The target was the CRISPR-associated protein Cse2 from Enterobacterales.

Target sequence: MNGELKIGQAIACAFKEGNQSEQAKARLRLLLACEDTEETCRILRPLLSLIQSRVKQSLDYAALLEDLFWFHENASSKKARWVQQFYHNPDEKNQGEA

Starting nanobody, numbered sequentially along the chain: QVQLQESGGGLVQAGGSLRLSCAASRSNSEIFGTNWYRQPPGMQRELVATIILDGSTSYADSVKGRFTISRDRARNTVYLQMNSLKPEDTGVYYCNAIALNRRTRPVDEYWGQGTQVTVSS

The predicted pose of the binder on its target:
Amino acid sequence: MNGELKIGQAIACAFKEGNQSEQAKARLRLLLACEDTEETCRILRPLLSLIQSRVKQSLDYAALLEDLFWFHENASSKKARWVQQFYHNPDEKNQGEA
Amino acid sequence: QVQLQESGGGLVQAGGSLRLSCAASRSNSEIFGTNWYRQPPGMQRELVATIILDGSTSYADSVKGRFTISRDRARNTVYLQMNSLKPEDTGVYYCNAIALNRRTRPVDEYWGQGTQVTVSS
């Protein structure tokens, strides 16, 4: 049951204001502040629960697991990708909906 | 921690070009991404372009093909090359950085003070 939504996109989508939501930005920033995979997983657990409750599109769990598997090798690159996903969602405008 | 200063704004005729600069202070911070936003008169700020740590770029649909974001690592500066300018591009342009403070570990958002771009018809 793997979807197409990337974790950065999913964080933005979980909030009405999308990538301009201060709550969404705060959640992203907590994730970006993690230094290792264990800390990242602890932050991700409640975040994934929130996403599942608010976002209809299925998360790309395979992509997220791959990011976590290689996290120790290239954490800064993975974090940068999550930032790009957060700000530029190709399936949805990052402006508020009417 | 990170200080950002925009420059390069001004008055230009429709069809013209400008290059905006966003100079970042030296710091103990790791910048994951730099955004350009614009705020048209009387409207909300809107995201224009992003460049991330590995150099990858993304653009709002309204500027694709006309604007190019780039980075000069040696000068600690991010640029926005704006071509084929339209009156609708008028607004205050802000740069914004998402950065980790390596000493205290918060990731935070930093903003410049903005530079005015005015496109006359």

Every structure and outcome described here was computed, and none rests on a binding measurement.

## Step 1: E30G and S58A

Versus the starting design, which was the first reference, E30G with S58A was predicted to bind far worse. Binder Glu30 in CDR1 had hydrogen-bonded to target Ser76, while binder Ser58 in CDR2 had hydrogen-bonded to target Gln84 and rested against His88. Neither new side chain can form such bonds, and no reliable pose emerged. The two losses could not be separated.

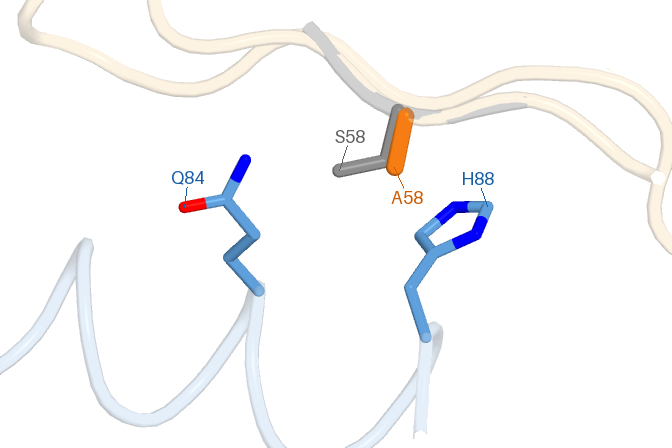
S58A laid onto the earlier pose near target Gln84 and His88, with the old side chain gray, the new one orange and target residues blue. These views use one predicted model apiece and draw its polar contacts as dashes; the text follows the consensus of the predictions, so the two can differ.

## Step 2: F32Y

Against the reference, F32Y lost on predicted binding. Binder Phe32 in CDR1 had nestled against target Leu32, Ser76 and Lys79. Tyrosine keeps the ring and adds a polar hydroxyl, but the variant's placement was too uncertain to show what that group did.

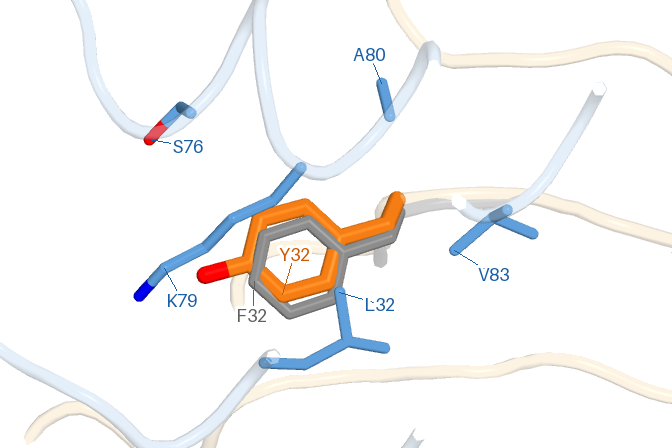
F32Y with target Leu32, Ser76, Lys79, Ala80 and Val83.

## Step 3: E30R and I52L

Carrying E30R and I52L, the binder was expected to attach far less firmly. Its Glu30 had bonded to target Ser76, and its Ile52 in CDR2 had lain against target Ala80, Arg81 and Gln84. One substitution reversed a charge and the other moved a hydrophobic branch. Either might have upset the fit, and no dependable pose remained to tell which.

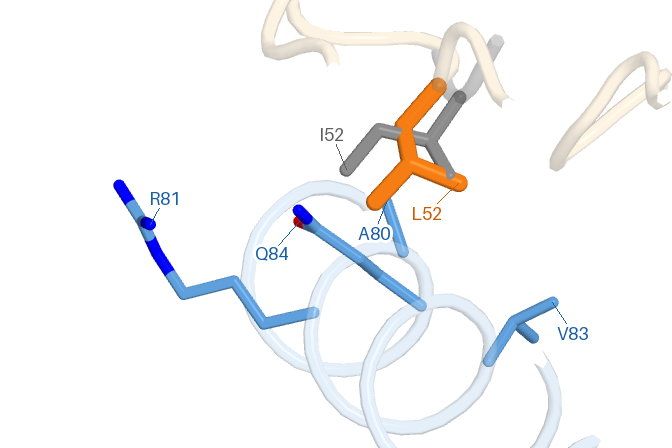
I52L with target Ala80, Arg81, Val83 and Gln84.

## Step 4: R105G

Versus the reference, R105G was predicted to bind far worse. Binder Arg105 in CDR3 had made no persistent contact with the target, yet the glycine variant could not be placed reliably. The contacts did not explain this, although a floppier loop or the loss of positive charge could have mattered.

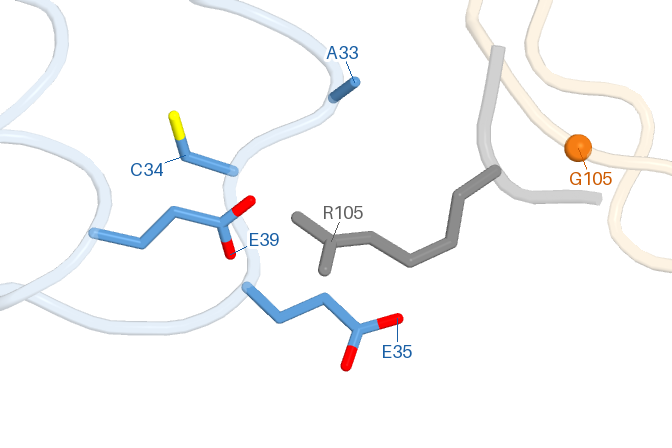
R105G with target Ala33, Cys34, Glu35 and Glu39.

## Step 5: D54M

Against the reference, D54M lost heavily on predicted binding. Binder Asp54 in CDR2 had formed a salt bridge with target Arg81, which neutral methionine cannot do, and the variant had no convincing pose. This version of the loop probably depended on that charge pair.

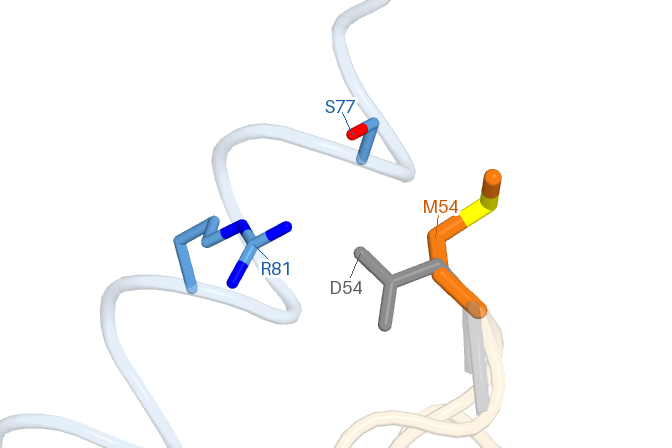
D54M laid onto the earlier pose, with target Ser77 and Arg81.

## Step 6: D54K and S56F

Carrying D54K and S56F, the binder was expected to attach far less firmly, and its position became uncertain. Both CDR2 residues had engaged target Arg81, Asp54 through a salt bridge and Ser56 through a hydrogen bond. Lysine would face the arginine with a like charge, and phenylalanine has no polar group to replace the hydroxyl. Either could have contributed.

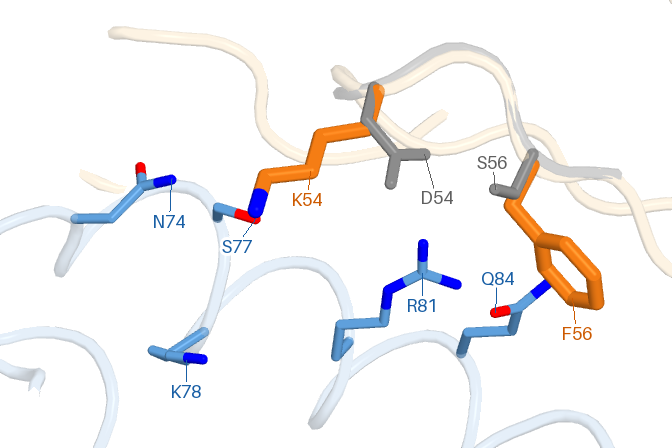
D54K and S56F laid onto the earlier pose, with target Asn74, Ser77, Lys78, Arg81 and Gln84.

## Step 7: P106V

Versus the reference, P106V was predicted to bind better, and it became the new reference. Neither proline nor valine at this CDR3 position touched the target consistently, so the contacts offered no explanation. Removing proline's backbone constraint may have helped the loop present its neighbors, such as binder Val107.

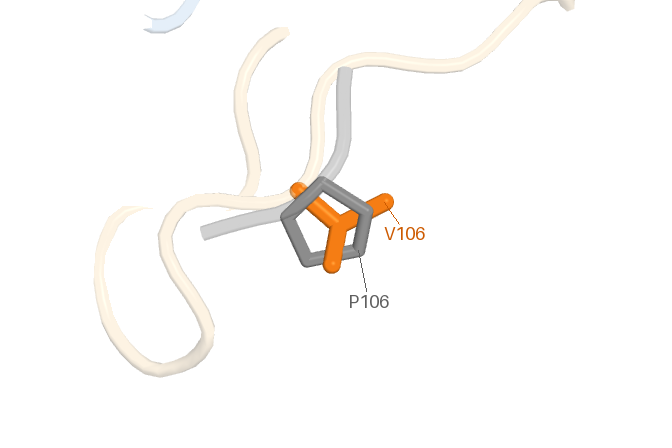
P106V, with no target residue close enough to be drawn.

## Step 8: T50P and V107I

Against the reference, T50P with V107I lost heavily on predicted binding. Binder Thr50 in CDR2 had touched and hydrogen-bonded to target His88, and binder Val107 had sat against target Arg29, Leu32 and Ala33. The variant docked differently, with Pro50 on target Phe69 and Trp70 and Ile107 on target Leu48. Proline may have distorted its strand, or isoleucine may have crowded the original site.

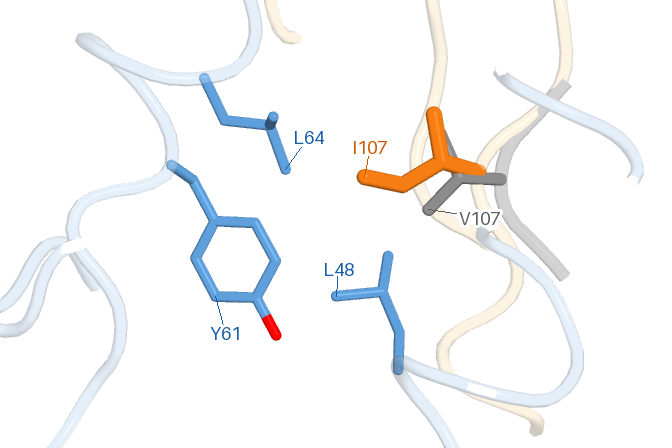
V107I with the old binder laid onto the new pose, near target Leu48, Tyr61 and Leu64.

## Step 9: F32Y

Carrying F32Y, now alongside Val106, the binder was expected to attach less firmly. Its Phe32 had contacted target Leu32 and Lys79, and tyrosine added Ser76, Ala80 and Val83. However, the hydroxyl found no hydrogen bond, and binder Ser58 lost touch with target His88. The larger side chain may have nudged the binder without gaining anything useful.

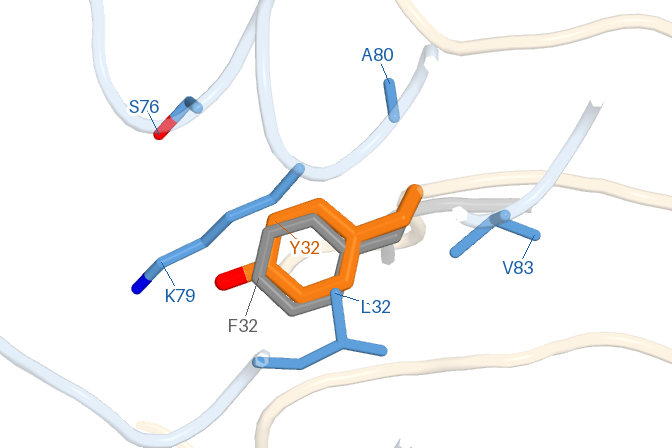
F32Y with target Leu32, Ser76, Lys79, Ala80 and Val83.

## Step 10: S56H

Versus the reference, S56H was predicted to bind about equally well, and it was not kept. Like serine, binder His56 hydrogen-bonded to target Arg81, and its ring also leaned on that side chain. The position apparently had room for a larger polar residue, but the extra surface brought no clear benefit.

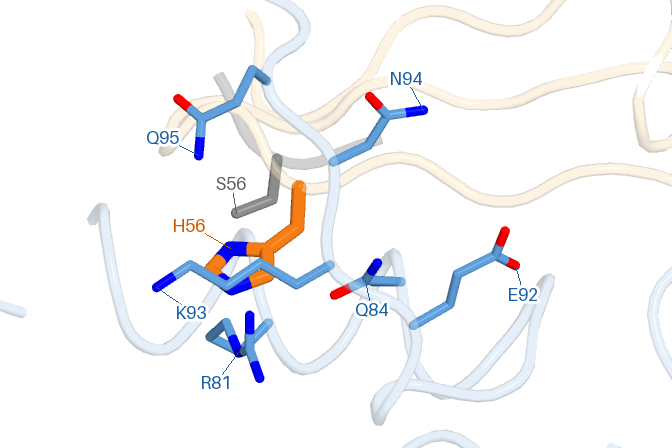
S56H with target Arg81, Gln84, Glu92, Lys93, Asn94 and Gln95.

## Step 11: Y59K and E109Q

Against the reference, Y59K with E109Q lost heavily on predicted binding and gave no trustworthy pose. Binder Tyr59 in CDR2 had only grazed target His88. Binder Glu109 in CDR3 had lain against target Lys25 and formed a salt bridge with it, despite the like charge of target Glu22 nearby. Losing that bridge was a plausible cause, but the added lysine could also have been responsible.

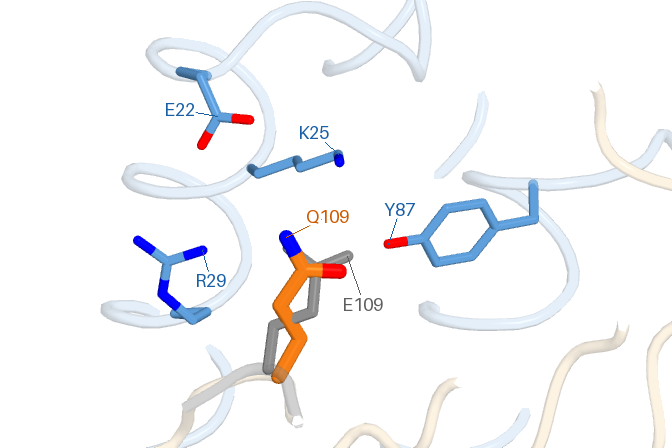
E109Q laid onto the earlier pose, with target Glu22, Lys25, Arg29 and Tyr87.

## Step 12: S56D

Carrying S56D, the binder was expected to attach more firmly, and this design became the reference. The hydrogen bond from binder Ser56 to target Arg81 gave way to a salt bridge. Since histidine had merely matched serine, the gain probably came from the negative charge beside the arginine.

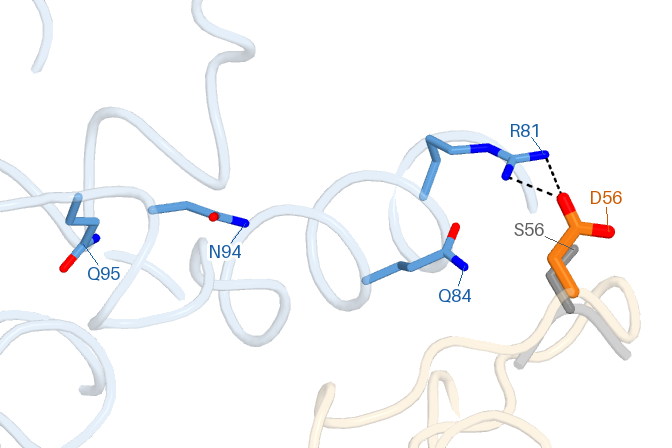
S56D with target Arg81, Gln84, Asn94 and Gln95.

## Step 13: N35L

Versus the reference, N35L was predicted to bind better, and it was carried forward. Both asparagine and leucine at this CDR1 position lay against target Tyr87. Leucine is similar in size but nonpolar, which probably suited the aromatic ring better. The gain came even though binder Ser58 lost its hydrogen bond to target Gln84.

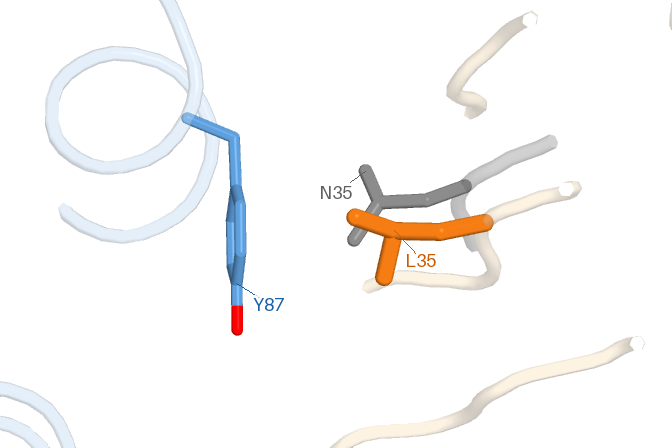
N35L with target Tyr87.

## Step 14: I52S and D54M

Against the reference, I52S with D54M won on predicted binding, and both were kept. Binder Ile52 had pressed against target Ala80, Arg81 and Gln84, whereas serine only brushed Ala80 and Gln84. Binder Met54 stayed against target Ser77 but gave up aspartate's hydrogen bond to it and the salt bridge to Arg81. Binder Asp56 lost its bridge to Arg81 too.

In exchange, binder Leu47, Leu53 and Asp56 gained contacts with target Pro90, Ala80 and Gln84, respectively. A smaller residue at 52 may have let CDR2 settle differently against the helix. D54M alone had fared badly in step 5, so its effect evidently depended on the surrounding sequence, and neither substitution could be credited separately.

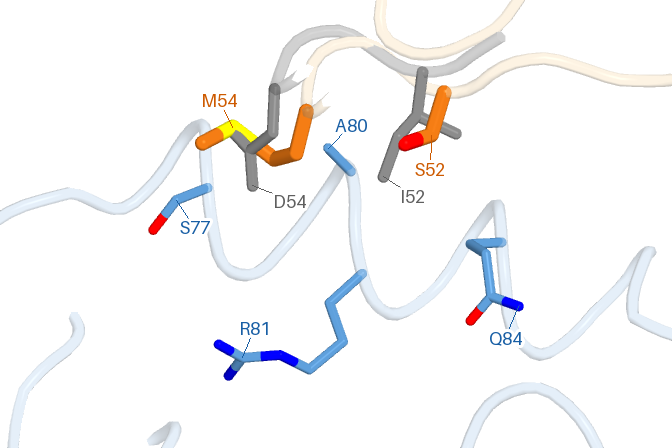
I52S and D54M with target Ser77, Ala80, Arg81 and Gln84.

## Step 15: S58L

Carrying S58L, the binder was expected to attach less firmly. Its Ser58 had hydrogen-bonded to the backbone of target Tyr87 and touched His88 and Pro90. Leucine contacted Gln84, Tyr87 and His88 but could not make that bond. Binder Leu47 also left target Pro90, and binder Asp61 lost both its backbone hydrogen bond and its like-charge approach to target Asp91. The added bulk probably pushed this target loop away.

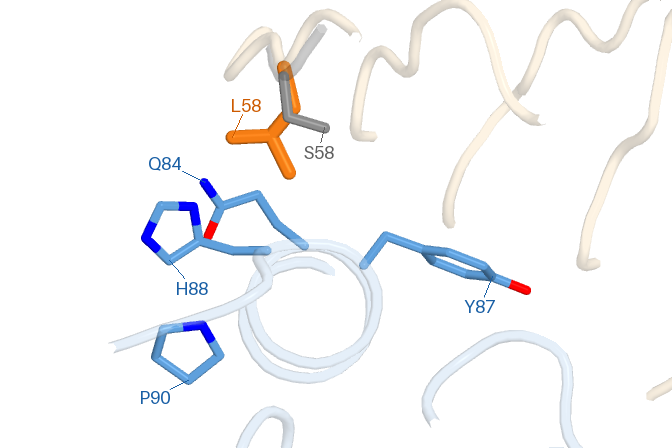
S58L with target Gln84, Tyr87, His88 and Pro90.

## Step 16: E109D

Versus the reference, E109D was predicted to bind about equally well, so glutamate stayed. Binder Glu109 had formed salt bridges with target Lys25 and Arg29 while sitting close to Glu22. The shorter aspartate kept only the Arg29 bridge but also escaped the like charge, and those effects may have cancelled.

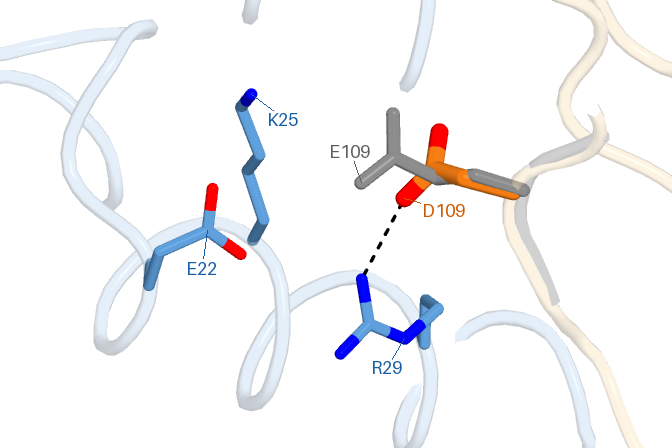
E109D with target Glu22, Lys25 and Arg29.

## Step 17: G33I and I98F

Against the reference, G33I with I98F lost heavily on predicted binding. Binder Gly33 in CDR1 had scarcely reached target Val83, while isoleucine met Ala80, Val83 and Gln84. In CDR3, Phe98 kept the contact of Ile98 with target Tyr87 and added Val83.

The pose shifted, however. Binder Thr50 gained a hydrogen bond to target Gln84, but framework Tyr37 lost its contact and hydrogen bond with target Gln20, and binder Leu47 came off Pro90. Together, the two larger side chains probably overfilled the middle of the interface.

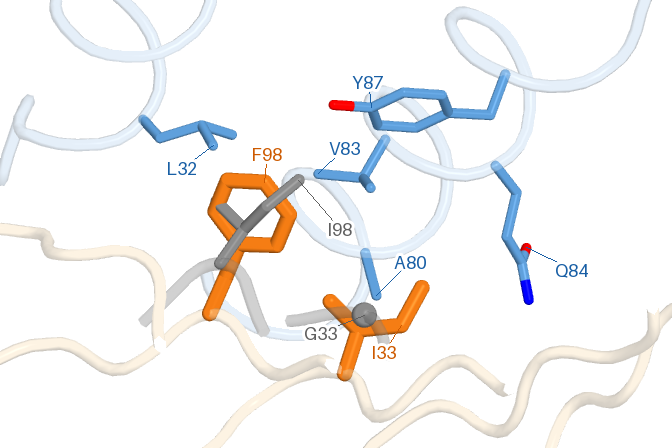
G33I and I98F with target Leu32, Ala80, Val83, Gln84 and Tyr87.

## Step 18: D56N

Carrying D56N, the binder was expected to attach far less firmly, and no reliable pose was found. Binder Asp56 had by now only rested against target Gln84, so no broken salt bridge accounted for the drop. Asparagine has nearly the same shape, suggesting that the charge still mattered, perhaps at longer range once Asp54 was gone.

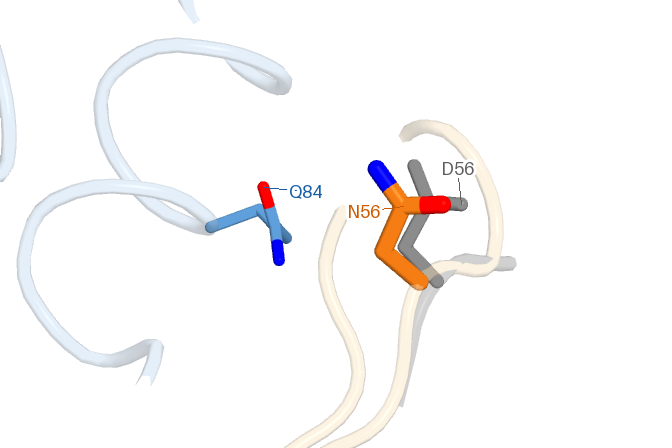
D56N laid onto the earlier pose, with target Gln84.

## Step 19: F32Y

Versus the reference, F32Y was predicted to bind about equally well, and it was not adopted. Binder Tyr32 kept phenylalanine's contacts with target Leu32 and Lys79 and added Ser76, again without a hydrogen bond. The hydroxyl seemed tolerable in this background, but it had helped in none of the three tested.

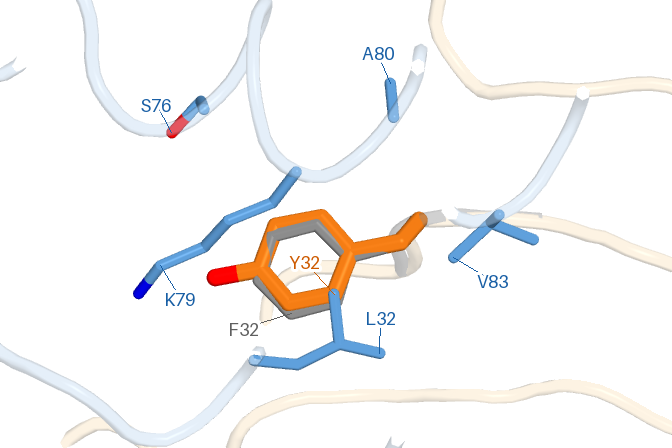
F32Y with target Leu32, Ser76, Lys79, Ala80 and Val83.

## The final design

The best design came from step 14 and carried N35L, I52S, D54M, S56D and P106V. It was predicted to bind far better than the start, with a confidently modelled interface.

Final sequence: QVQLQESGGGLVQAGGSLRLSCAASRSNSEIFGTLWYRQPPGMQRELVATISLMGDTSYADSVKGRFTISRDRARNTVYLQMNSLKPEDTGVYYCNAIALNRRTRVVDEYWGQGTQVTVSS

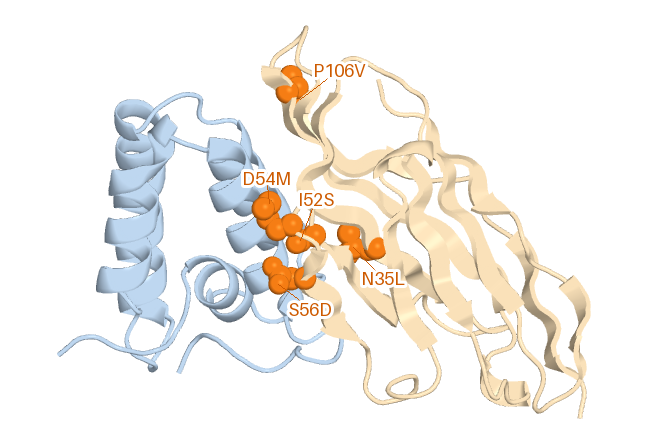
The final complex, with the target pale blue, the binder pale orange and the side chains that differ from the start as orange spheres.

## What this target wants from a binder

The predictions favored mostly nonpolar packing around target Tyr87, supplied by binder Leu35, Leu47, Thr50 and Ile98. Binder Phe32 and Val107 covered the patch around target Leu32, while Leu53 and Met54 lay along target Ser76, Ser77 and Ala80. Methionine was favored only in a background that included Ser52 and Asp56.

Among the polar positions, the predictions favored aspartate at binder 56, a small hydrogen-bonding residue at 58 for the target Tyr87 backbone, and either acid at 109 facing target Arg29. Binder Arg105, which ended up paired with target Glu35, appeared worth keeping, and valine beat proline next to it. Hydrogen bonds from binder Glu30, Tyr37 and Asp61 to target Ser76, Gln20 and Asp91 completed the interface, though none was tested alone.

The predictions argued against neutralizing binder Asp56, replacing Arg105 with glycine, putting leucine at 58, or enlarging 33 and 98 together. Extra contacts did not help when they came at the cost of existing ones.